# Shaping a nanobody against a Hymenobacter HEPN domain-containing protein

The target, a HEPN domain-containing protein from Hymenobacter: MLKADHIRYWKETAESDWLAAHDLFRANRHLQCLFFAHLTIEKLSKAHWVQDNVDDHPPRTHNIIRLWTATQLVASADHENTAADLNRFQLEGRYPDYQQVVSQQATEQYTRSLLQEAESLRLWLLSKLP

The starting nanobody, numbered sequentially along its chain: EVQLVESGGGLVQPGRSLTLSCAASGFTVSTYAVGWYRQAPGKQRELVAAIIRTRINYADSVKGRFTISRDNAKNSIYLQMNSLRPEDTALYYCAAEDRRSGQVYWGQGTQVTVSS

Every structure and binding outcome here is computed rather than measured.

## 1. Gln103Val

Problem: The binder's Gln103, in CDR3, makes no lasting target contact. Does Gln103Val hold the target more firmly?

Solution: No, about as firmly in the prediction, so the starting sequence remains the working design. The variant's pose is uncertain, leaving its contacts unknown.

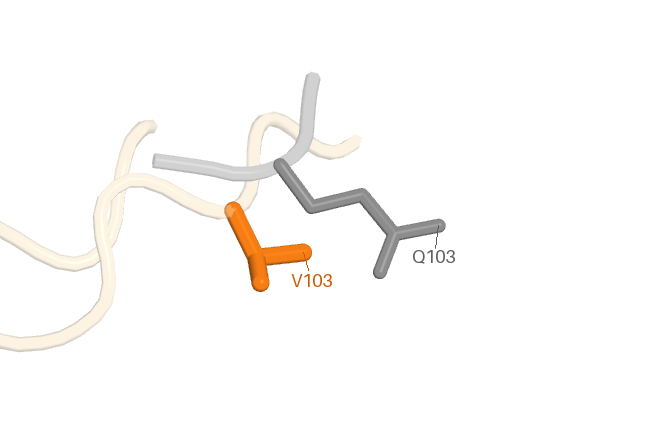
Gln103Val, with the old side chain gray and the new one orange; target residues, blue in close-ups, are too distant to appear here. Throughout, dashed lines are the polar contacts of just the one model drawn; the description keeps to bonds found in a majority of the models.

## 2. Glu97Val

Problem: Glu97 in CDR3 lies against target Arg88 and Tyr98, forming a salt bridge and a hydrogen bond, respectively. What is the verdict on Glu97Val?

Solution: Detrimental, as modelled, so Glu97 stays. No reliable pose emerges, but losing the charge that pairs with Arg88 is a plausible cause.

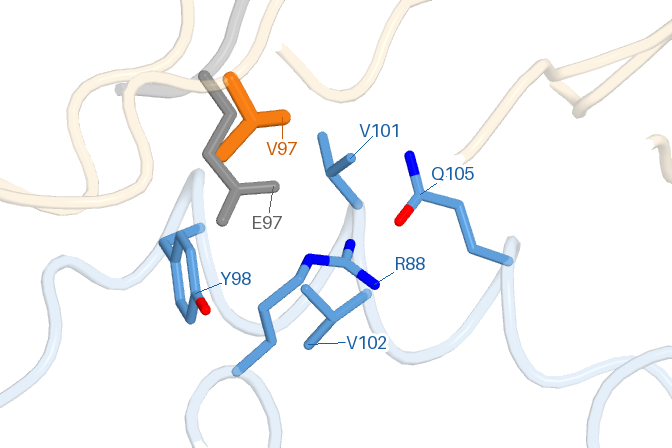
Glu97Val beside target Arg88 and Tyr98.

## 3. Ala33Val

Problem: Ala33 in CDR1 only grazes target Arg88. How would Ala33Val change the interaction?

Solution: It is predicted to strengthen it, and Val33 joins the working design. Valine rests against Arg88, probably filling space that alanine leaves open.

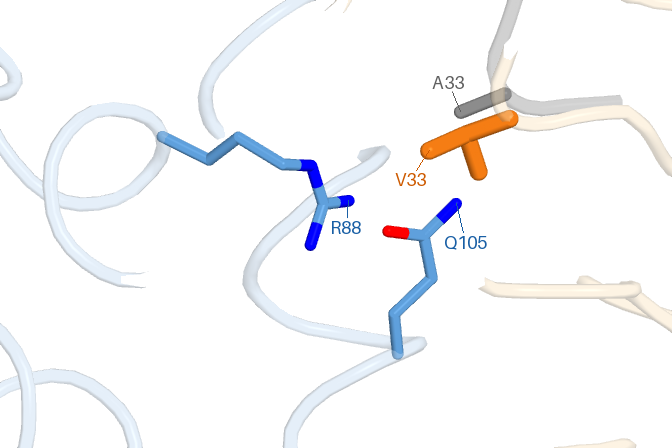
Ala33Val with target Arg88 and Gln105.

## 4. Ala50Ile, Glu97Lys and Gly102Arg

Problem: Ala50 in CDR2 brushes target Gln105. In CDR3, Glu97 pairs with target Arg88, and Gly102 skims target Arg94 and Tyr98. What happens to affinity with Ala50Ile, Glu97Lys and Gly102Arg?

Solution: Predicted affinity falls sharply, and none is kept. Positive charges near the target's arginines may be repelled, though the pose is unresolved and no single replacement can be blamed.

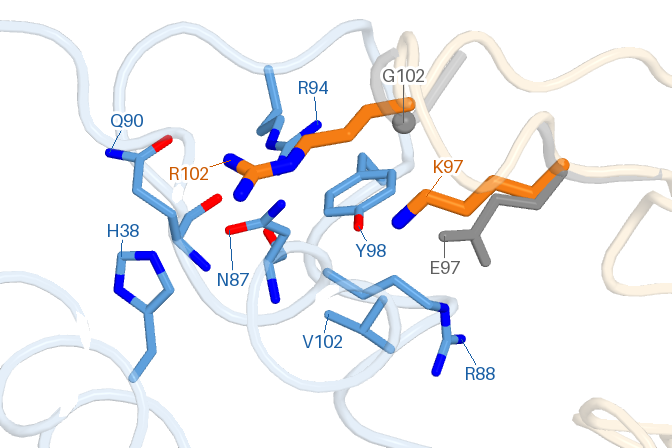
Glu97Lys and Gly102Arg, overlaid on the earlier pose, near target Arg88, Arg94 and Tyr98.

## 5. Gly102Trp

Problem: The binder's Gly102 hardly reaches target Arg94 and Tyr98. Does the Gly102Trp variant bind better or worse?

Solution: Better, by prediction, so Trp102 is adopted. It lies against target Arg88, Arg94 and Tyr98 and hydrogen-bonds to the Asn87 backbone. The added packing seems to outweigh a lost backbone hydrogen bond between binder Ser101 and target Arg94.

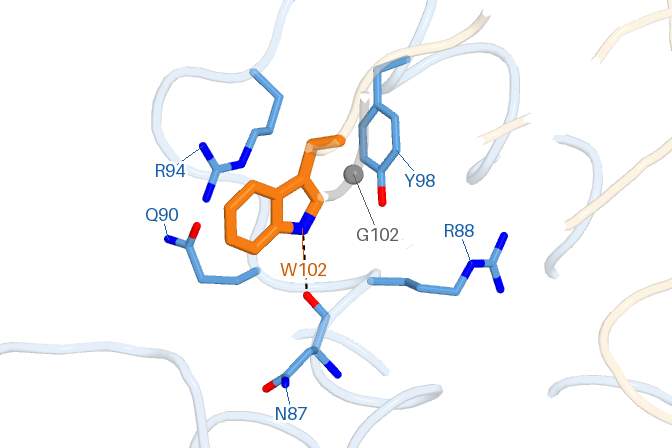
Gly102Trp among target Asn87, Arg88, Arg94 and Tyr98.

## 6. Ile52Val, Arg53Gly and Glu97Met

Problem: In CDR2, Ile52 contacts target Gln105 and Tyr110, while Arg53 forms salt bridges with target Asp85 and Glu117. Binder Glu97 pairs with target Arg88. Do Ile52Val, Arg53Gly and Glu97Met give a firmer hold?

Solution: No, the modelled hold is far weaker, and the variant is dropped. It has no dependable pose; removing charged partners and trimming a packing side chain could all contribute.

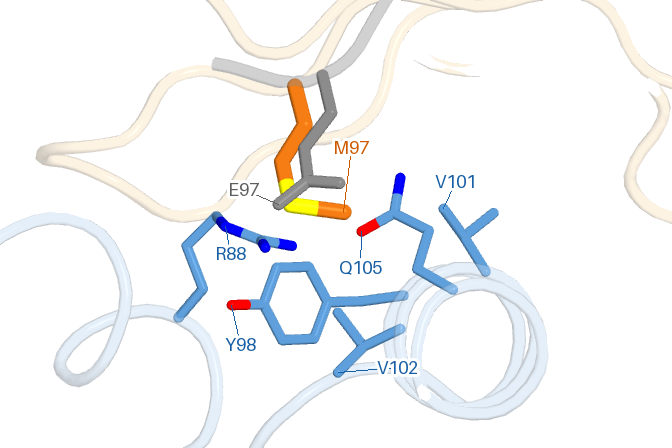
Glu97Met near target Arg88 and Tyr98.

## 7. Glu97Asp

Problem: Binder Glu97 engages both Arg88 and Tyr98 on the target. What is the verdict on the shorter acid, Glu97Asp?

Solution: Neutral in the prediction, so Glu97 remains. Aspartate keeps the Arg88 salt bridge but gives up Tyr98, suggesting that charge matters most here.

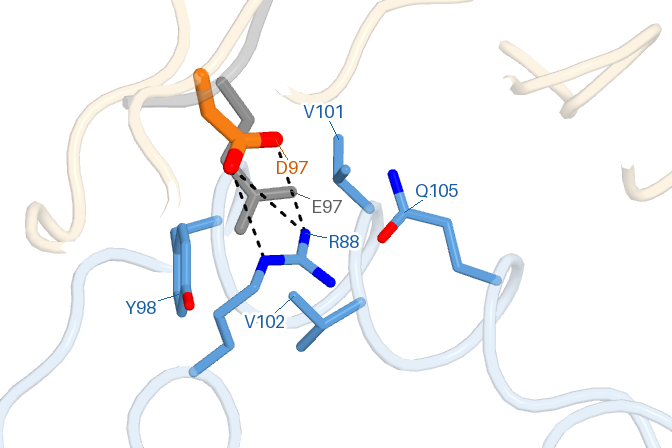
Glu97Asp alongside target Arg88 and Tyr98.

## 8. Val33Asp, Arg53Pro and Trp102Pro

Problem: Binder Val33 touches target Arg88, binder Arg53 pairs with target Asp85 and Glu117, and binder Trp102 meets target Arg88, Arg94 and Tyr98. How would Val33Asp, Arg53Pro and Trp102Pro change the interaction?

Solution: They are expected to weaken it greatly and are discarded. The prolines may distort their loops as well as remove contacts, but without a trustworthy pose the cause stays open.

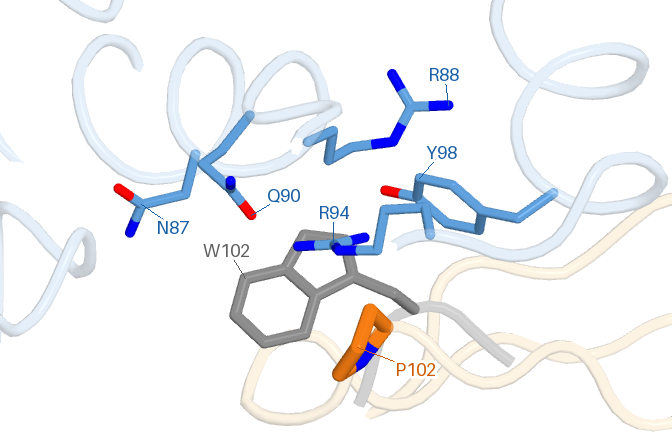
Trp102Pro with target Asn87, Arg94 and Tyr98.

## 9. Ile52Trp, Arg55Asn and Trp102Glu

Problem: Ile52 and Arg55 in CDR2 both touch target Tyr110, and Arg55 also pairs with target Asp85 and Glu117. Binder Trp102 meets target Arg88, Arg94 and Tyr98. What happens to affinity with Ile52Trp, Arg55Asn and Trp102Glu?

Solution: Computed affinity drops steeply, so the working design stands. The variant cannot be placed reliably; crowding at 52 and lost packing at 102 are possibilities.

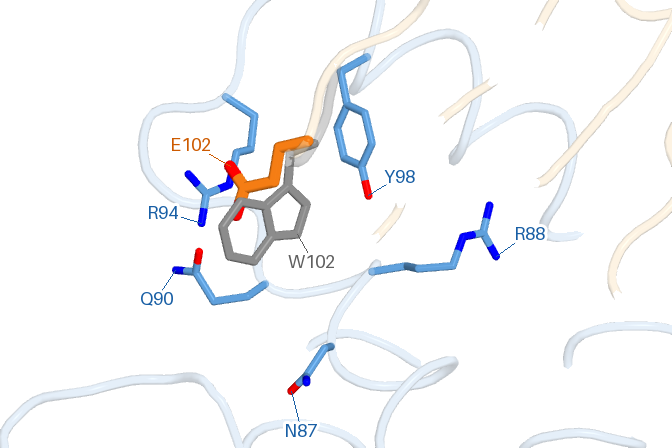
Trp102Glu, superimposed on the earlier pose, near target Arg88, Arg94 and Tyr98.

## 10. Arg55Phe

Problem: Besides its salt bridges, binder Arg55 touches target Tyr110 and hydrogen-bonds to Ser113. Does the Arg55Phe variant bind better or worse?

Solution: Better; predicted binding improves, and Phe55 is kept. The ring settles against target Gln109, Tyr110 and Ser113, a helical patch that apparently suits aromatic packing. Binder Asn57 and Arg99 also gain hydrogen bonds to target Thr107 and Asn81, respectively.

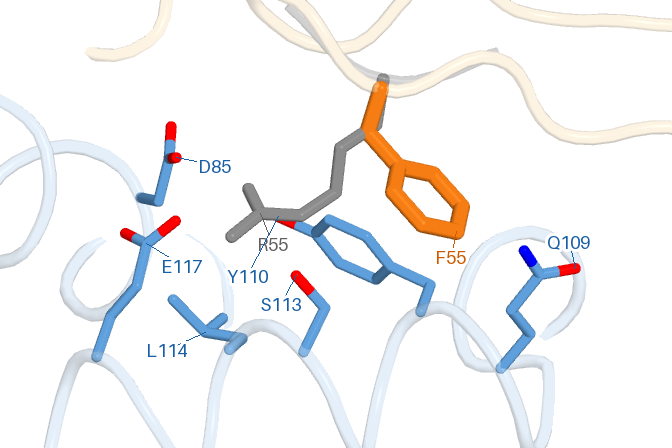
Arg55Phe beside target Gln109, Tyr110 and Ser113.

## 11. Glu97Arg

Problem: Binder Glu97 still bonds with target Arg88 and Tyr98. Does Glu97Arg leave the target more firmly bound?

Solution: No, far less firmly in the model, and it is rejected. No clear pose emerges, but reversing the charge probably turns attraction to Arg88 into repulsion.

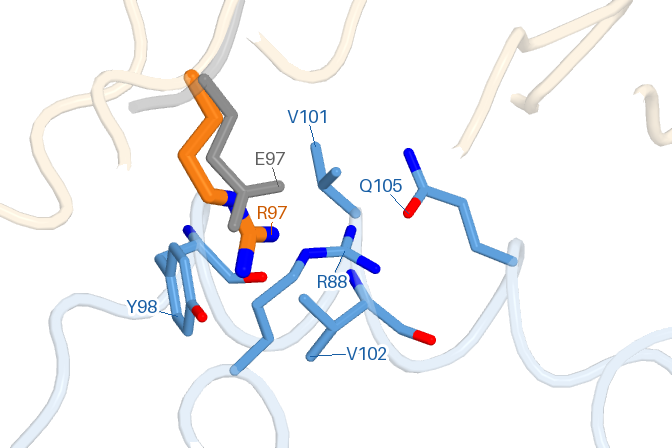
Glu97Arg, placed on the earlier pose, near target Arg88 and Tyr98.

## 12. Trp102Ala

Problem: Binder Trp102 rests on target Arg94 and Tyr98 and hydrogen-bonds to the Asn87 backbone. What is the verdict on Trp102Ala?

Solution: Neutral, as computed, so Trp102 stays. Alanine loses the hydrogen bond yet still contacts Arg94 and Tyr98. In this background, even a small side chain may supply the useful packing that glycine lacks.

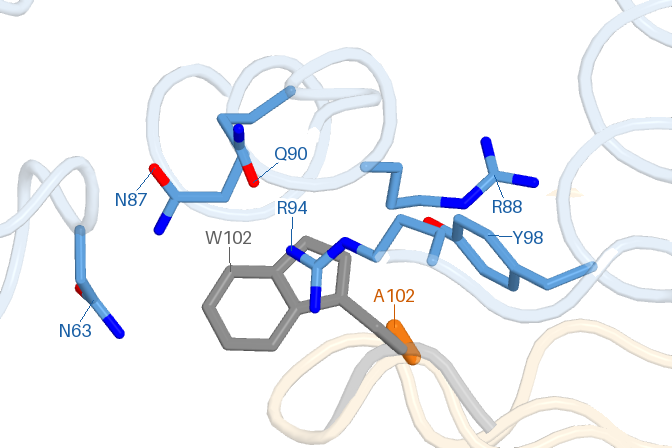
Trp102Ala among target Asn87, Arg94 and Tyr98.

## 13. Ile52Pro

Problem: Ile52 in CDR2 sits against target Gln105 and Tyr110. How would Ile52Pro change the interaction?

Solution: It is predicted to weaken it, so Ile52 is retained. Proline keeps only Tyr110, and binder Asn57 and Arg99 lose their bonds to target Thr107 and Asn81. Framework Leu47 picks up target Gln105, apparently too little to offset what may be a shifted loop.

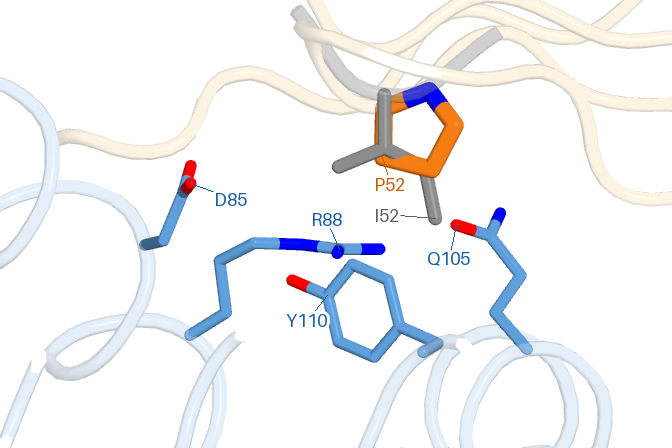
Ile52Pro with target Gln105 and Tyr110.

## 14. Glu97Val in a new background

Problem: With Val33, Phe55 and Trp102 now in the binder, Glu97 still engages target Arg88 and Tyr98. What happens to affinity with Glu97Val?

Solution: Modelled affinity falls a long way, and Glu97 stays. Valine touches Tyr98 but offers neither hydrogen bond nor salt bridge, again pointing to the missing charge. Binder Tyr37 also loses contact with target Val101, and binder Arg99 its bond to target Asn81.

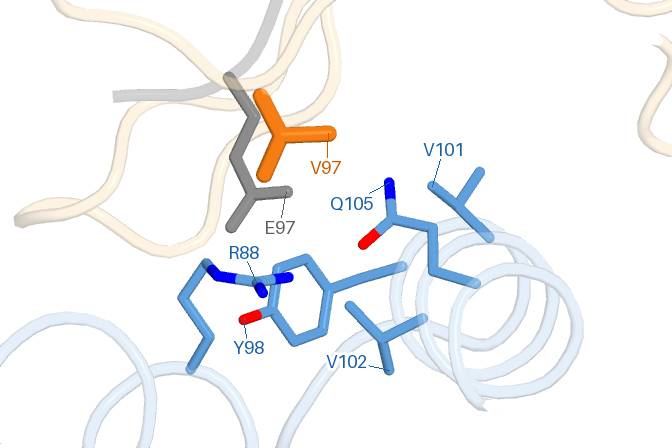
Glu97Val near target Arg88, Tyr98 and Val101.

## 15. Phe55Arg, Glu97Phe and Trp102Gly

Problem: Binder Phe55 lies on the target helix around Tyr110, binder Glu97 pairs with target Arg88, and binder Trp102 meets target Arg94 and Tyr98. Is binding better or worse with Phe55Arg, Glu97Phe and Trp102Gly?

Solution: Much worse, by prediction, and none carries forward. The pose is uncertain, but undoing earlier gains while removing the acid plausibly compounds the losses.

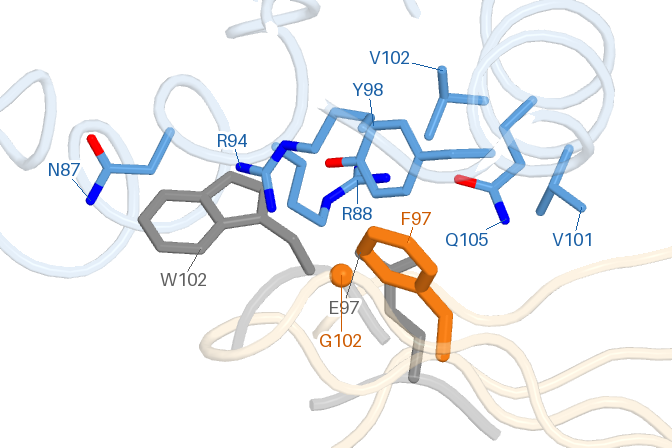
Glu97Phe and Trp102Gly with target Arg88, Arg94 and Tyr98.

## 16. Glu97Asp, Arg100Tyr and Gln103Val

Problem: In CDR3, Glu97 engages target Arg88 and Tyr98, Arg100 has no consistent target partner, and Gln103 now grazes target Tyr98. Do Glu97Asp, Arg100Tyr and Gln103Val give a firmer hold?

Solution: Yes, the predicted hold is firmer, and all three enter the working design. Binder Asp97 keeps the salt bridge, Tyr100 reaches target Ile65 and Ala84, and Val103 remains peripheral. Binder Arg99 and Trp102 add contacts with target Ala84 and Gln90, respectively. The new hydrophobic packing may help, but Arg100Tyr is never tested alone, so credit belongs to the combination.

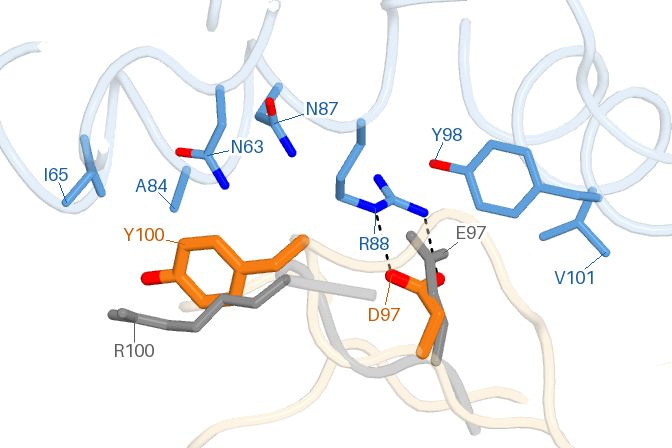
Glu97Asp and Arg100Tyr with target Ile65, Ala84 and Arg88.

## 17. Val104His

Problem: Val104 in CDR3 nestles against target Tyr98 and Val101. What is the verdict on Val104His?

Solution: Detrimental in the model, so Val104 remains. Histidine touches the same residues, but binder Trp106 loses its hydrogen bond to the target's Asp97. A larger, more polar ring may fit this hydrophobic spot poorly.

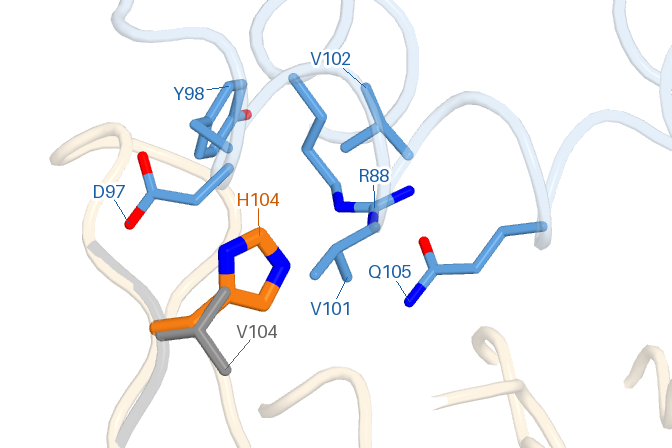
Val104His beside target Asp97, Tyr98 and Val101.

## What this target wants

The best design is variant 16, predicted to bind far better than the start. It carries Ala33Val, Arg55Phe, Glu97Asp, Arg100Tyr, Gly102Trp and Gln103Val.

Its sequence: EVQLVESGGGLVQPGRSLTLSCAASGFTVSTYVVGWYRQAPGKQRELVAAIIRTFINYADSVKGRFTISRDNAKNSIYLQMNSLRPEDTALYYCAADDRYSWVVYWGQGTQVTVSS

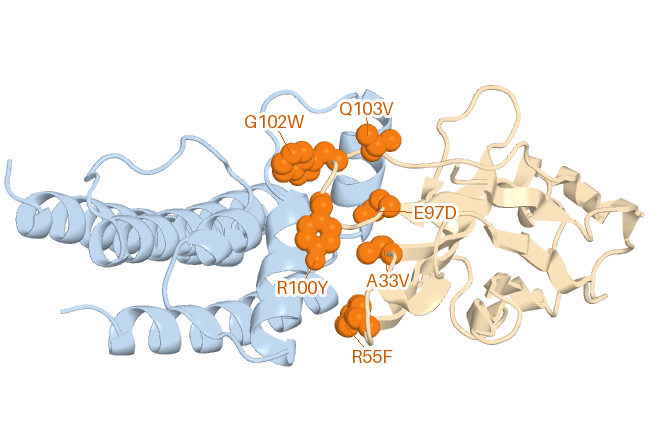
The whole complex, with the target pale blue, the binder pale orange and the replaced side chains as orange spheres.

The predictions most clearly favor an acid at binder position 97, either glutamate or aspartate, facing target Arg88. Around it they favor hydrophobic packing: valine at 33 against target Arg88, isoleucine at 52 and phenylalanine at 55 around target Tyr110, and valine at 104 on target Tyr98 and Val101. At 102, tryptophan and alanine serve about equally against target Arg94 and Tyr98. Tyrosine at 100 belongs to a favored combination.

The modelled interface also retains binder Arg53 and Arg99 against target Asp85, and framework Tyr37, Arg45, Leu47 and Trp106 along the target's Asp97 to Gln105 stretch, though none is tested individually.

The predictions argue against removing or reversing the charge at 97, proline at 52, histidine at 104, and stripping several established contacts at once.